# A minibinder for acylphosphatase

The target is an acylphosphatase from the Terrabacteria group.

Target sequence: MRYKVRFEGIVQGVGFRYEVYQIATQLKLTGWVRNEMDGSVLCEVQGTNKKIEYLINHLYQVPRFQIDSVIKEEIPIKNESSFRMAN

Starting binder sequence: MTREEALAEMREALKKMEELQEASDEAVRSGKMTREAAEANIAEAKRIRRVFKAGAKVNPPKELIVRFTKALGATMSVLYRFLYGPGPYDN

Modelled complex:
């Protein structure tokens, strides 16, 4: 499965992108994560549903992150070999 | 509440957030920041954000959102760095 995931809340300036990158890399998920100018963090993530759910649950458990909403939308699979922080 | 009133509240919240950013930066830079003050400034930043977010329904100018986002992120970054030491707290 591949998802476009939008995280809203206090998720910029708090190490959120780096945490997504670290955990996604450990789980061998593919995709990317980026800060948006409206203060949200946008992510495309591909892998098993269990691993993607693990990633999202982990982010909720980090005390410095305040996640107000998560908007998840299934999108077509892409051929990628790694997870990256997009600029 | 009218659109004009909501925008005025959002501009006030932006001013307060930029002032909080500057005060937080100065307190850390001058060595005057304490853990209690840093935690209070995080709570104040969250309160200011709630006011700003409440006004967002009126489709405000993008510049206003961008400025607020930058001020909030920079404030949180400096405060978390103070409380927990160096880390990947970029905006």
């Amino acid at each position: 499965m591949r998802y476009k995931v939008r995280f809203e809340g206090i998720v910029q300036g708090v190490g959120f992108r780096y945490e997504v990158y670290q955990i996604a890399t450990q789980l061998k998920l593919t995709g990317w994560v980026r800060n948006e100018m409206d203060g949200s963090v946008l992510c495309e993530v591909q892998g098993t549903n269990k691993k993607i759910e693990y990633l999202i649950n982990h982010l909720y458990q980090v005390p410095r992150f305040q996640i107000d909403s998560v908007i998840k939308e299934e999108i077509p699979i892409k051929n990628e070999s790694s997870f990256r922080m997009a600029n | 509440m009218t659109r004009e009133e909501a925008l005025a509240e959002m501009r006030e919240a932006l001013k307060k957030m930029e002032e909080l950013q500057e005060a937080s930066d100065e307190a850390v830079r001058s060595g005057k920041m304490t853990r209690e003050a840093a935690e209070a400034n995080i709570a104040e930043a969250k309160r200011i954000r709630r006011v700003f977010k409440a006004g967002a329904k009126v489709n405000p100018p993008k510049e206003l959102i961008v400025r607020f986002t930058k001020a909030l992120g920079a404030t949180m970054s400096v405060l978390y760095r103070f409380l927990y030491g160096p880390g990947p707290y970029d905006n």

All structures and outcomes here are computed predictions rather than measurements, and real binding may differ.

## Helix 2 and the middle of helix 3

The first trial makes the change R49L in helix 2 of the binder, and computed binding goes down sharply. In the starting design, R49 lies against the target's strand residues G9 and I10 and forms a salt bridge with its D68. The leucine variant cannot be placed on the target with confidence, so its contacts are unknown. Leucine has no polar group, and leaving this part of the target without a polar partner may explain the drop. The starting design remains the reference, the best design so far, on which each trial is built and against which it is judged.

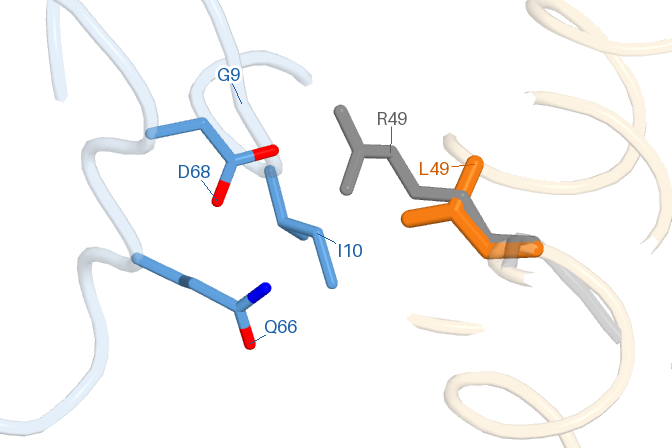
R49L, laid onto the earlier design's pose near target G9, I10, Q66 and D68, with the old side chain gray, the new one orange and the target's residues blue. Only one of the repeated predictions is pictured each time, with dashes for its possible hydrogen bonds; some don't hold up in repeat predictions, and the text doesn't count them.

With G73A, in helix 3, computed binding goes up. The glycine only grazes Q12 and G13 in a target loop, whereas the alanine rests against Q12. Nearby, the binder's T69 gains a hydrogen bond to the backbone of target G39. The added methyl group probably fills a small gap, and alanine also favors a helix more than glycine does. G73A is carried forward into the reference.

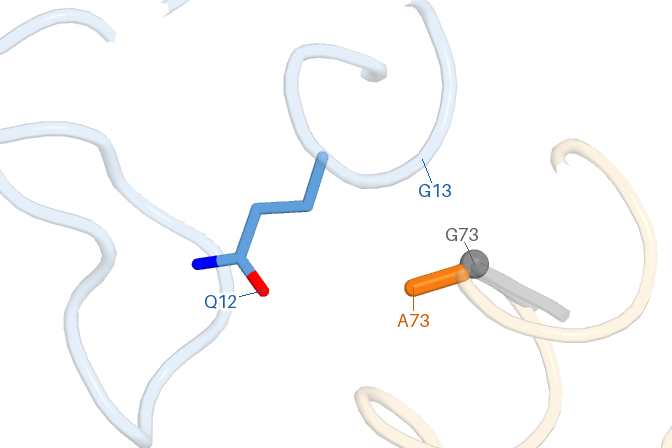
G73A beside target Q12 and G13.

The change A43D, in helix 2, leaves computed binding about level. Neither alanine nor aspartate makes a lasting contact with the target, so the new charge seems to have nothing there to attract or repel. The reference keeps A43.

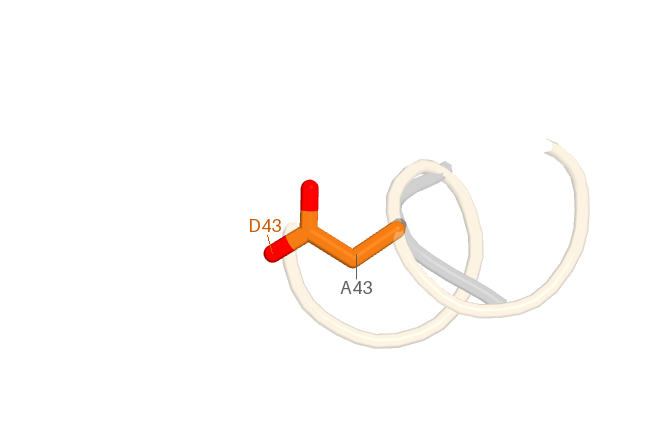
A43D, with no target residue close enough to be drawn.

## Helix 3 and the loop before it

Computed binding goes down when I65A is introduced in helix 3. The isoleucine leans on D38 in a target loop, while the shorter alanine loses that contact and only brushes the neighboring M37. Even a charged residue such as D38 has carbon atoms that a nonpolar side chain can cover, and losing this cover is the likely cost. A new hydrogen bond between binder N91 and target N35 does not make up for it, and I65 stays.

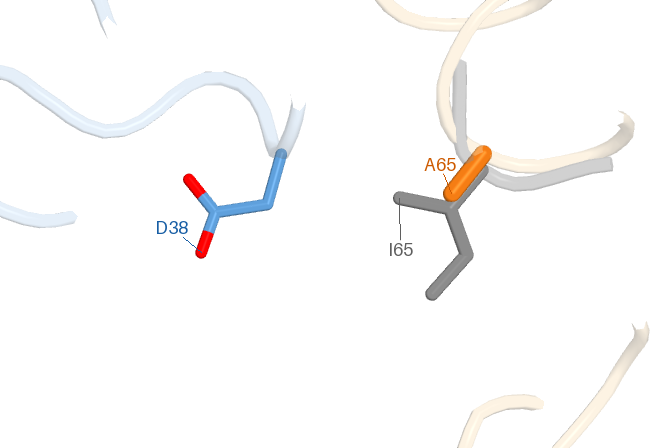
I65A next to target D38.

The next trial, P61D, produces no real shift in computed binding. This loop position makes no steady contact with the target as either proline or aspartate. Exchanging a rigid ring for a flexible, charged side chain appears to be tolerated here, but it brings no advantage and is not adopted.

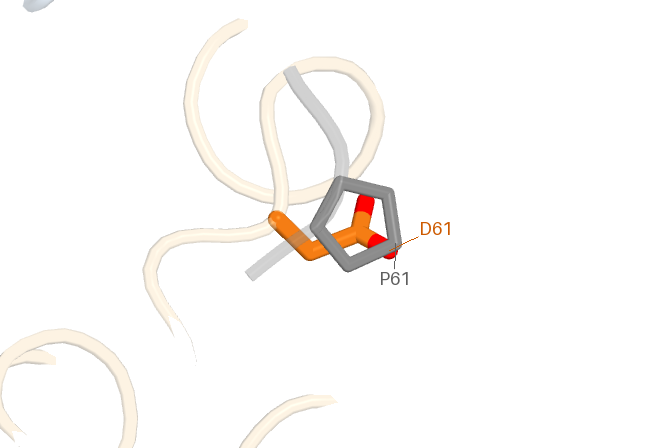
P61D, with no target residue near enough to show.

For S77D, in helix 3, computed binding goes down. S77 nestles against the target's G13, and their backbones share a hydrogen bond. Aspartate preserves the backbone bond but loses the close packing. Because glycine has no side chain, the binder can approach it closely, and a larger, charged group probably fits that narrow space less well than serine. The reference retains S77.

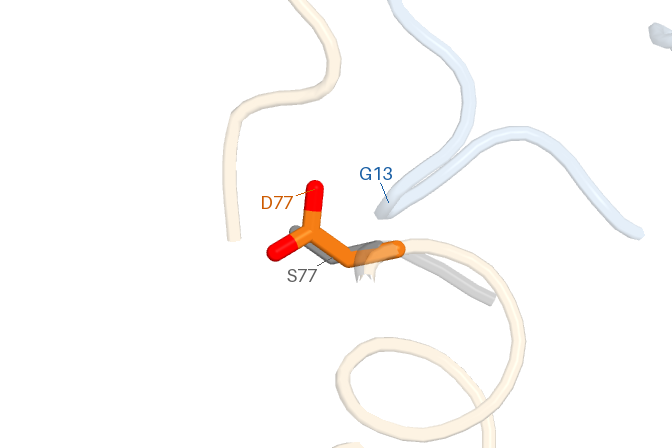
S77D beside target G13.

## Around the target's D68 and M37

Back in helix 2, R49M sends computed binding down steeply. Methionine still lies along the target's G9 and I10, as arginine does, but the salt bridge to D68 is gone and no polar contact replaces it. Together with the leucine result, this suggests that a greasy side chain alone is not enough at position 49. The change is dropped.

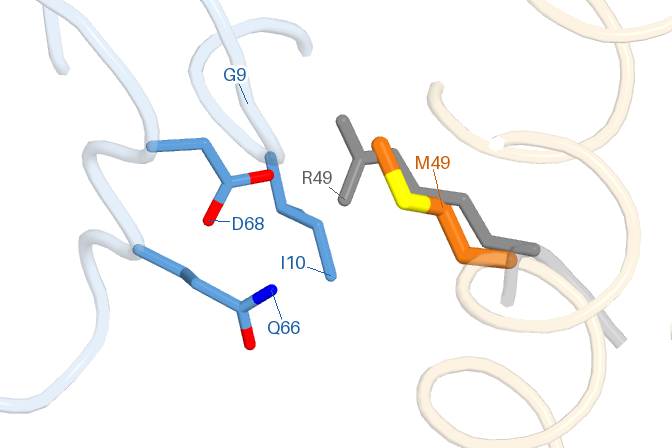
R49M among target G9, I10, Q66 and D68.

One helical turn along, K53Y also takes computed binding far down. In the reference, K53 forms a salt bridge with the target's D68. The prediction for the tyrosine variant is too uncertain to show where it sits. Losing the positive charge, adding a bulky ring, or both could be responsible, and this trial cannot separate them. K53 is kept.

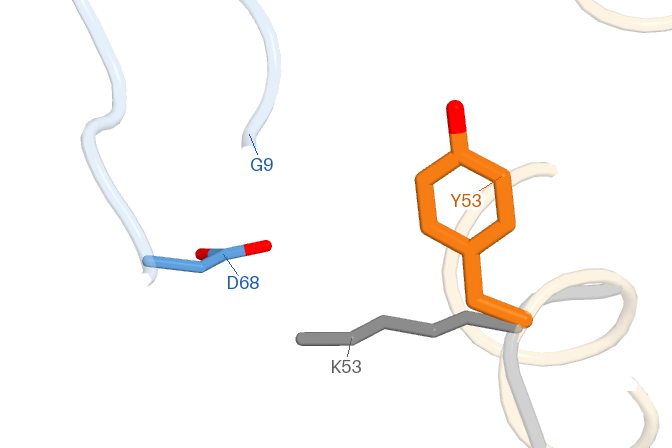
K53Y, laid onto the earlier design's pose, near target G9 and D68.

Computed binding holds roughly steady with V66I in helix 3. Valine and isoleucine both sit against the target's M37, a natural partner for a branched nonpolar side chain. The extra carbon finds no new partner, so the two seem to do the same job. V66 remains in the reference.

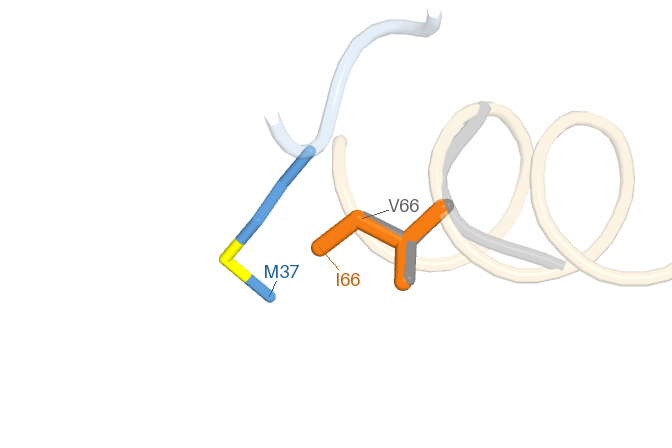
V66I against target M37.

## The V14 and Y18 patch and the target's strands

The change Y80N, in helix 3, makes little difference to computed binding. The tyrosine lies across the target's V14 and R64, while the smaller asparagine makes only glancing contact with these and G13. The hydrogen bond from binder T69 to target G39 also disappears. The contacts do not explain why these losses cost so little, although binder M76 and Y89, which also cover V14 in the reference, may make the ring dispensable. Y80 is retained.

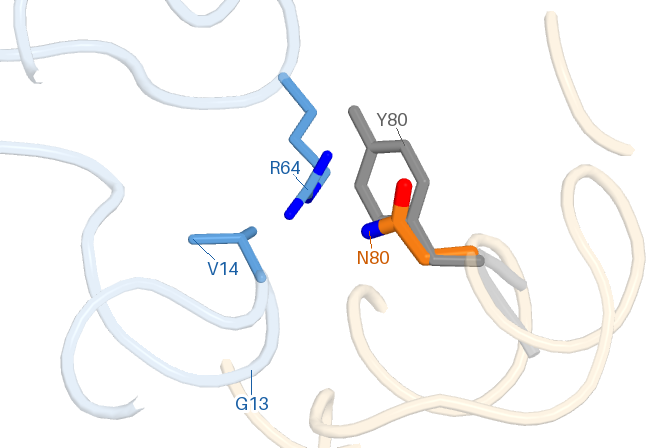
Y80N near target G13, V14 and R64.

With R49Q, computed binding is again about unchanged. Glutamine gives up the salt bridge to target D68 and the contact with G9, but it stays against I10 and forms a hydrogen bond to the target's Q66. A positive charge is therefore not required at position 49. Unlike leucine and methionine, glutamine has a polar tip, and pairing it with the target seems to be enough to match arginine. The reference stays as it is.

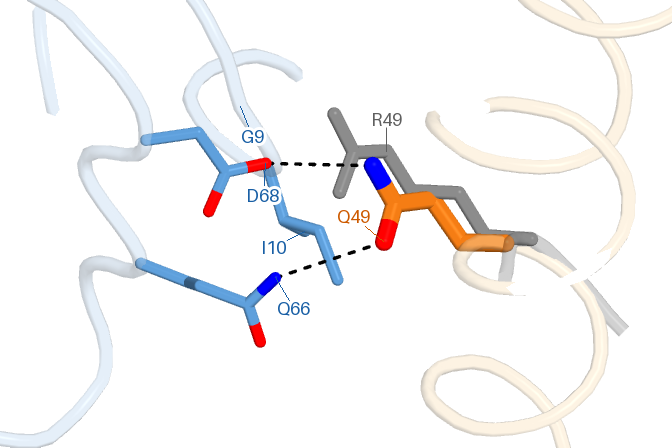
R49Q among target G9, I10, Q66 and D68.

Computed binding scarcely moves for P88R, in the binder's C-terminal loop. Proline and arginine both rest on Y18 in a target helix, whose aromatic ring can accommodate either a proline ring or a long arginine side chain. The bond from binder T69 to target G39 is lost here too with no evident penalty, which suggests that it contributes little. P88R is not taken up.

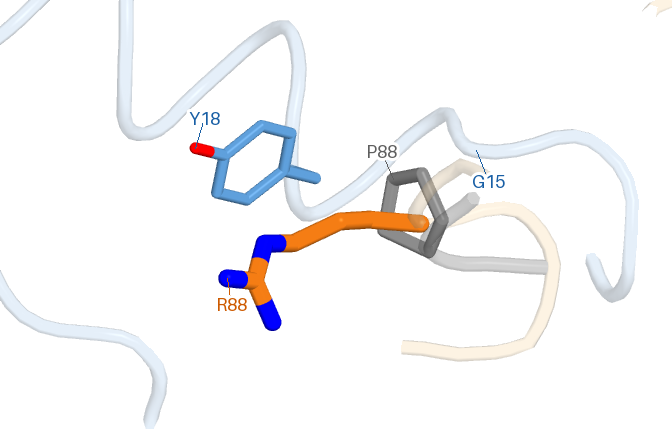
P88R near target G15 and Y18.

The change R49Y makes computed binding go up. Tyrosine covers the target's G9 and I10 as arginine does, and it meets D68 with a hydrogen bond in place of the salt bridge. The binder's L72 also comes to rest on I10. A plausible reading is that the flat ring suits the open surface over glycine and the nonpolar I10, while the hydroxyl supplies the polar contact that leucine and methionine cannot. R49Y joins G73A in the reference.

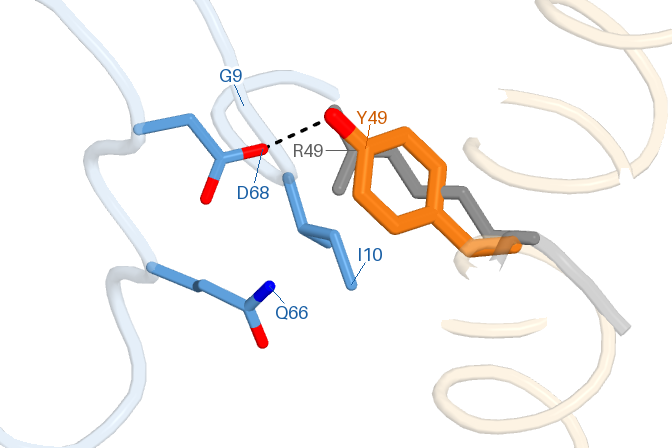
R49Y among target G9, I10, Q66 and D68.

The trial of Y80F leaves computed binding essentially where it was. Phenylalanine lies on the target's V14 and R64 just as tyrosine does, so the hydroxyl appears to add little here. Along with the asparagine result, this marks position 80 as tolerant even though it touches the target. The reference keeps its tyrosine.

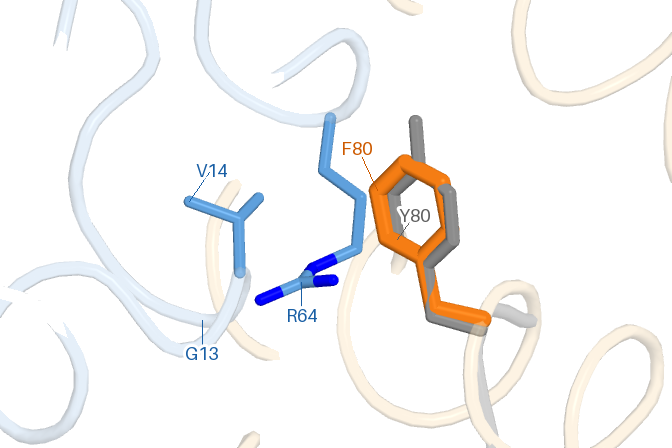
Y80F near target G13, V14 and R64.

## The binder's C-terminus, the Q12 loop and helix 1

At the binder's C-terminus, N91I has no clear effect on computed binding. N91 takes part in a backbone hydrogen bond with the target's R17, whereas isoleucine instead settles against the target's M85. A polar contact may simply be traded for a nonpolar one of similar worth, or the end of the chain may be too mobile for either to matter much. N91 stays.

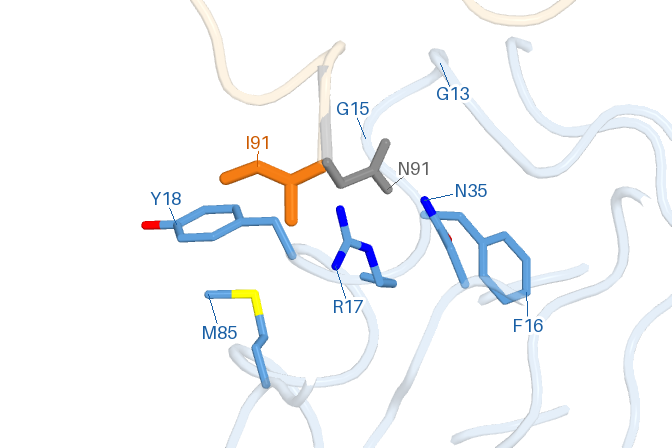
N91I with target G13, G15, F16, R17, Y18, N35 and M85.

Computed binding goes down with A73L in helix 3. Alanine touches the target's Q12, and leucine reaches both Q12 and G13, but the binder's S77 loses its packing against G13. The larger side chain probably holds the helix away from the loop. Since alanine outperforms both glycine and leucine, the space here appears to suit about one methyl group. A73 is kept.

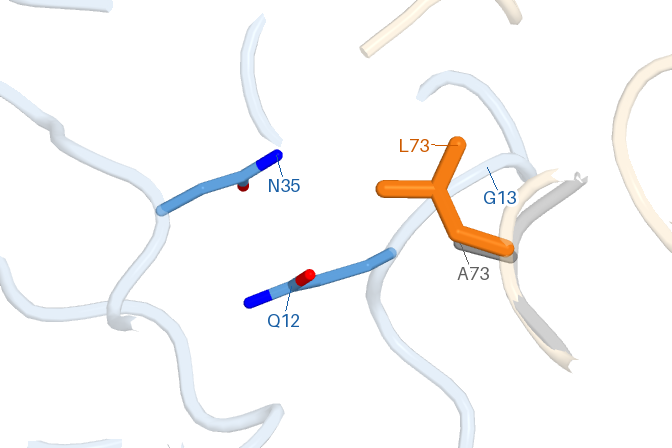
A73L near target Q12, G13 and N35.

The change E22A, in helix 1, leaves computed binding much the same. Neither glutamate nor alanine has a stable contact with the target, which fits the lack of response to removing the charge. The change is not carried forward.

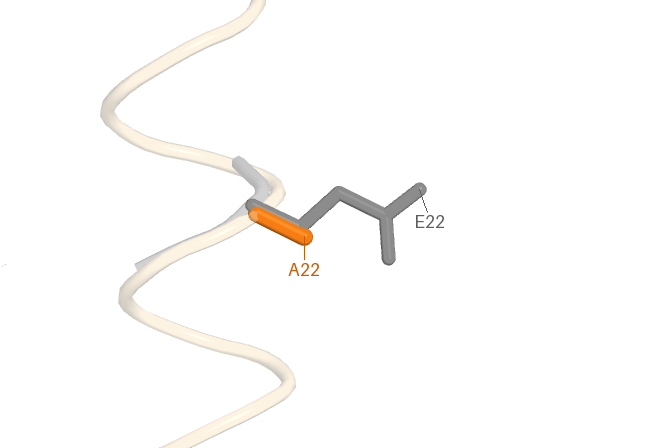
E22A, with no target residue close enough to appear.

## What the target asks of a binder

The best design carries R49Y and G73A. Its computed binding is far above that of the starting design, and its interface is predicted with confidence.

Final binder sequence: MTREEALAEMREALKKMEELQEASDEAVRSGKMTREAAEANIAEAKRIYRVFKAGAKVNPPKELIVRFTKALAATMSVLYRFLYGPGPYDN

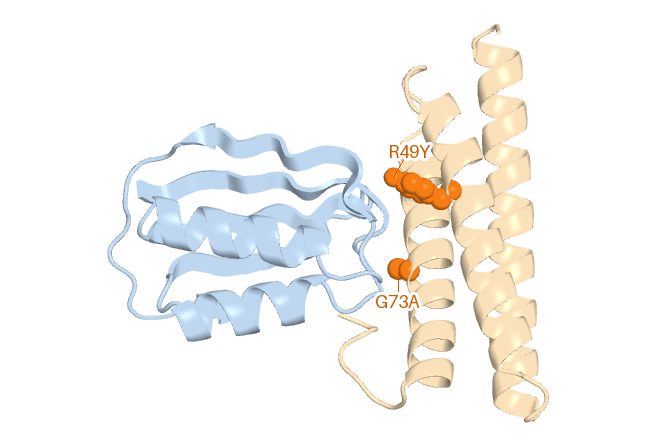
The whole final complex, with the target pale blue, the binder pale orange and the side chains that differ from the start as orange spheres.

On the target's strands, the predictions favor nonpolar cover of G9 and I10 combined with polar partners for the nearby side chains. Binder position 49 does best as tyrosine, which covers the surface and hydrogen bonds to target D68. Arginine and glutamine are workable, while the nonpolar leucine and methionine are to be avoided. Position 53 is best left as a lysine paired with D68, since tyrosine there carries a large predicted penalty. Binder K46, L72 and M76 also surround target I10, though their importance is untested.

At the target's Q12 and G13 loop, the predictions favor small side chains that let helix 3 lie close: alanine at binder position 73 and serine at 77. Leucine at 73 and aspartate at 77 both disrupt the packing on G13, and both lower computed binding. At the target's M37 and D38 loop, some nonpolar bulk is favored, with isoleucine rather than alanine at binder position 65 and either valine or isoleucine at 66.

Binder positions 80, 88 and 91 touch the target but tolerate the changes tried, as do positions 22, 43 and 61, which make no steady contact. The predictions favor leaving these flexible in choice while preserving the polar partners of target D68, the cover over its D38 and the close fit against its Q12 and G13.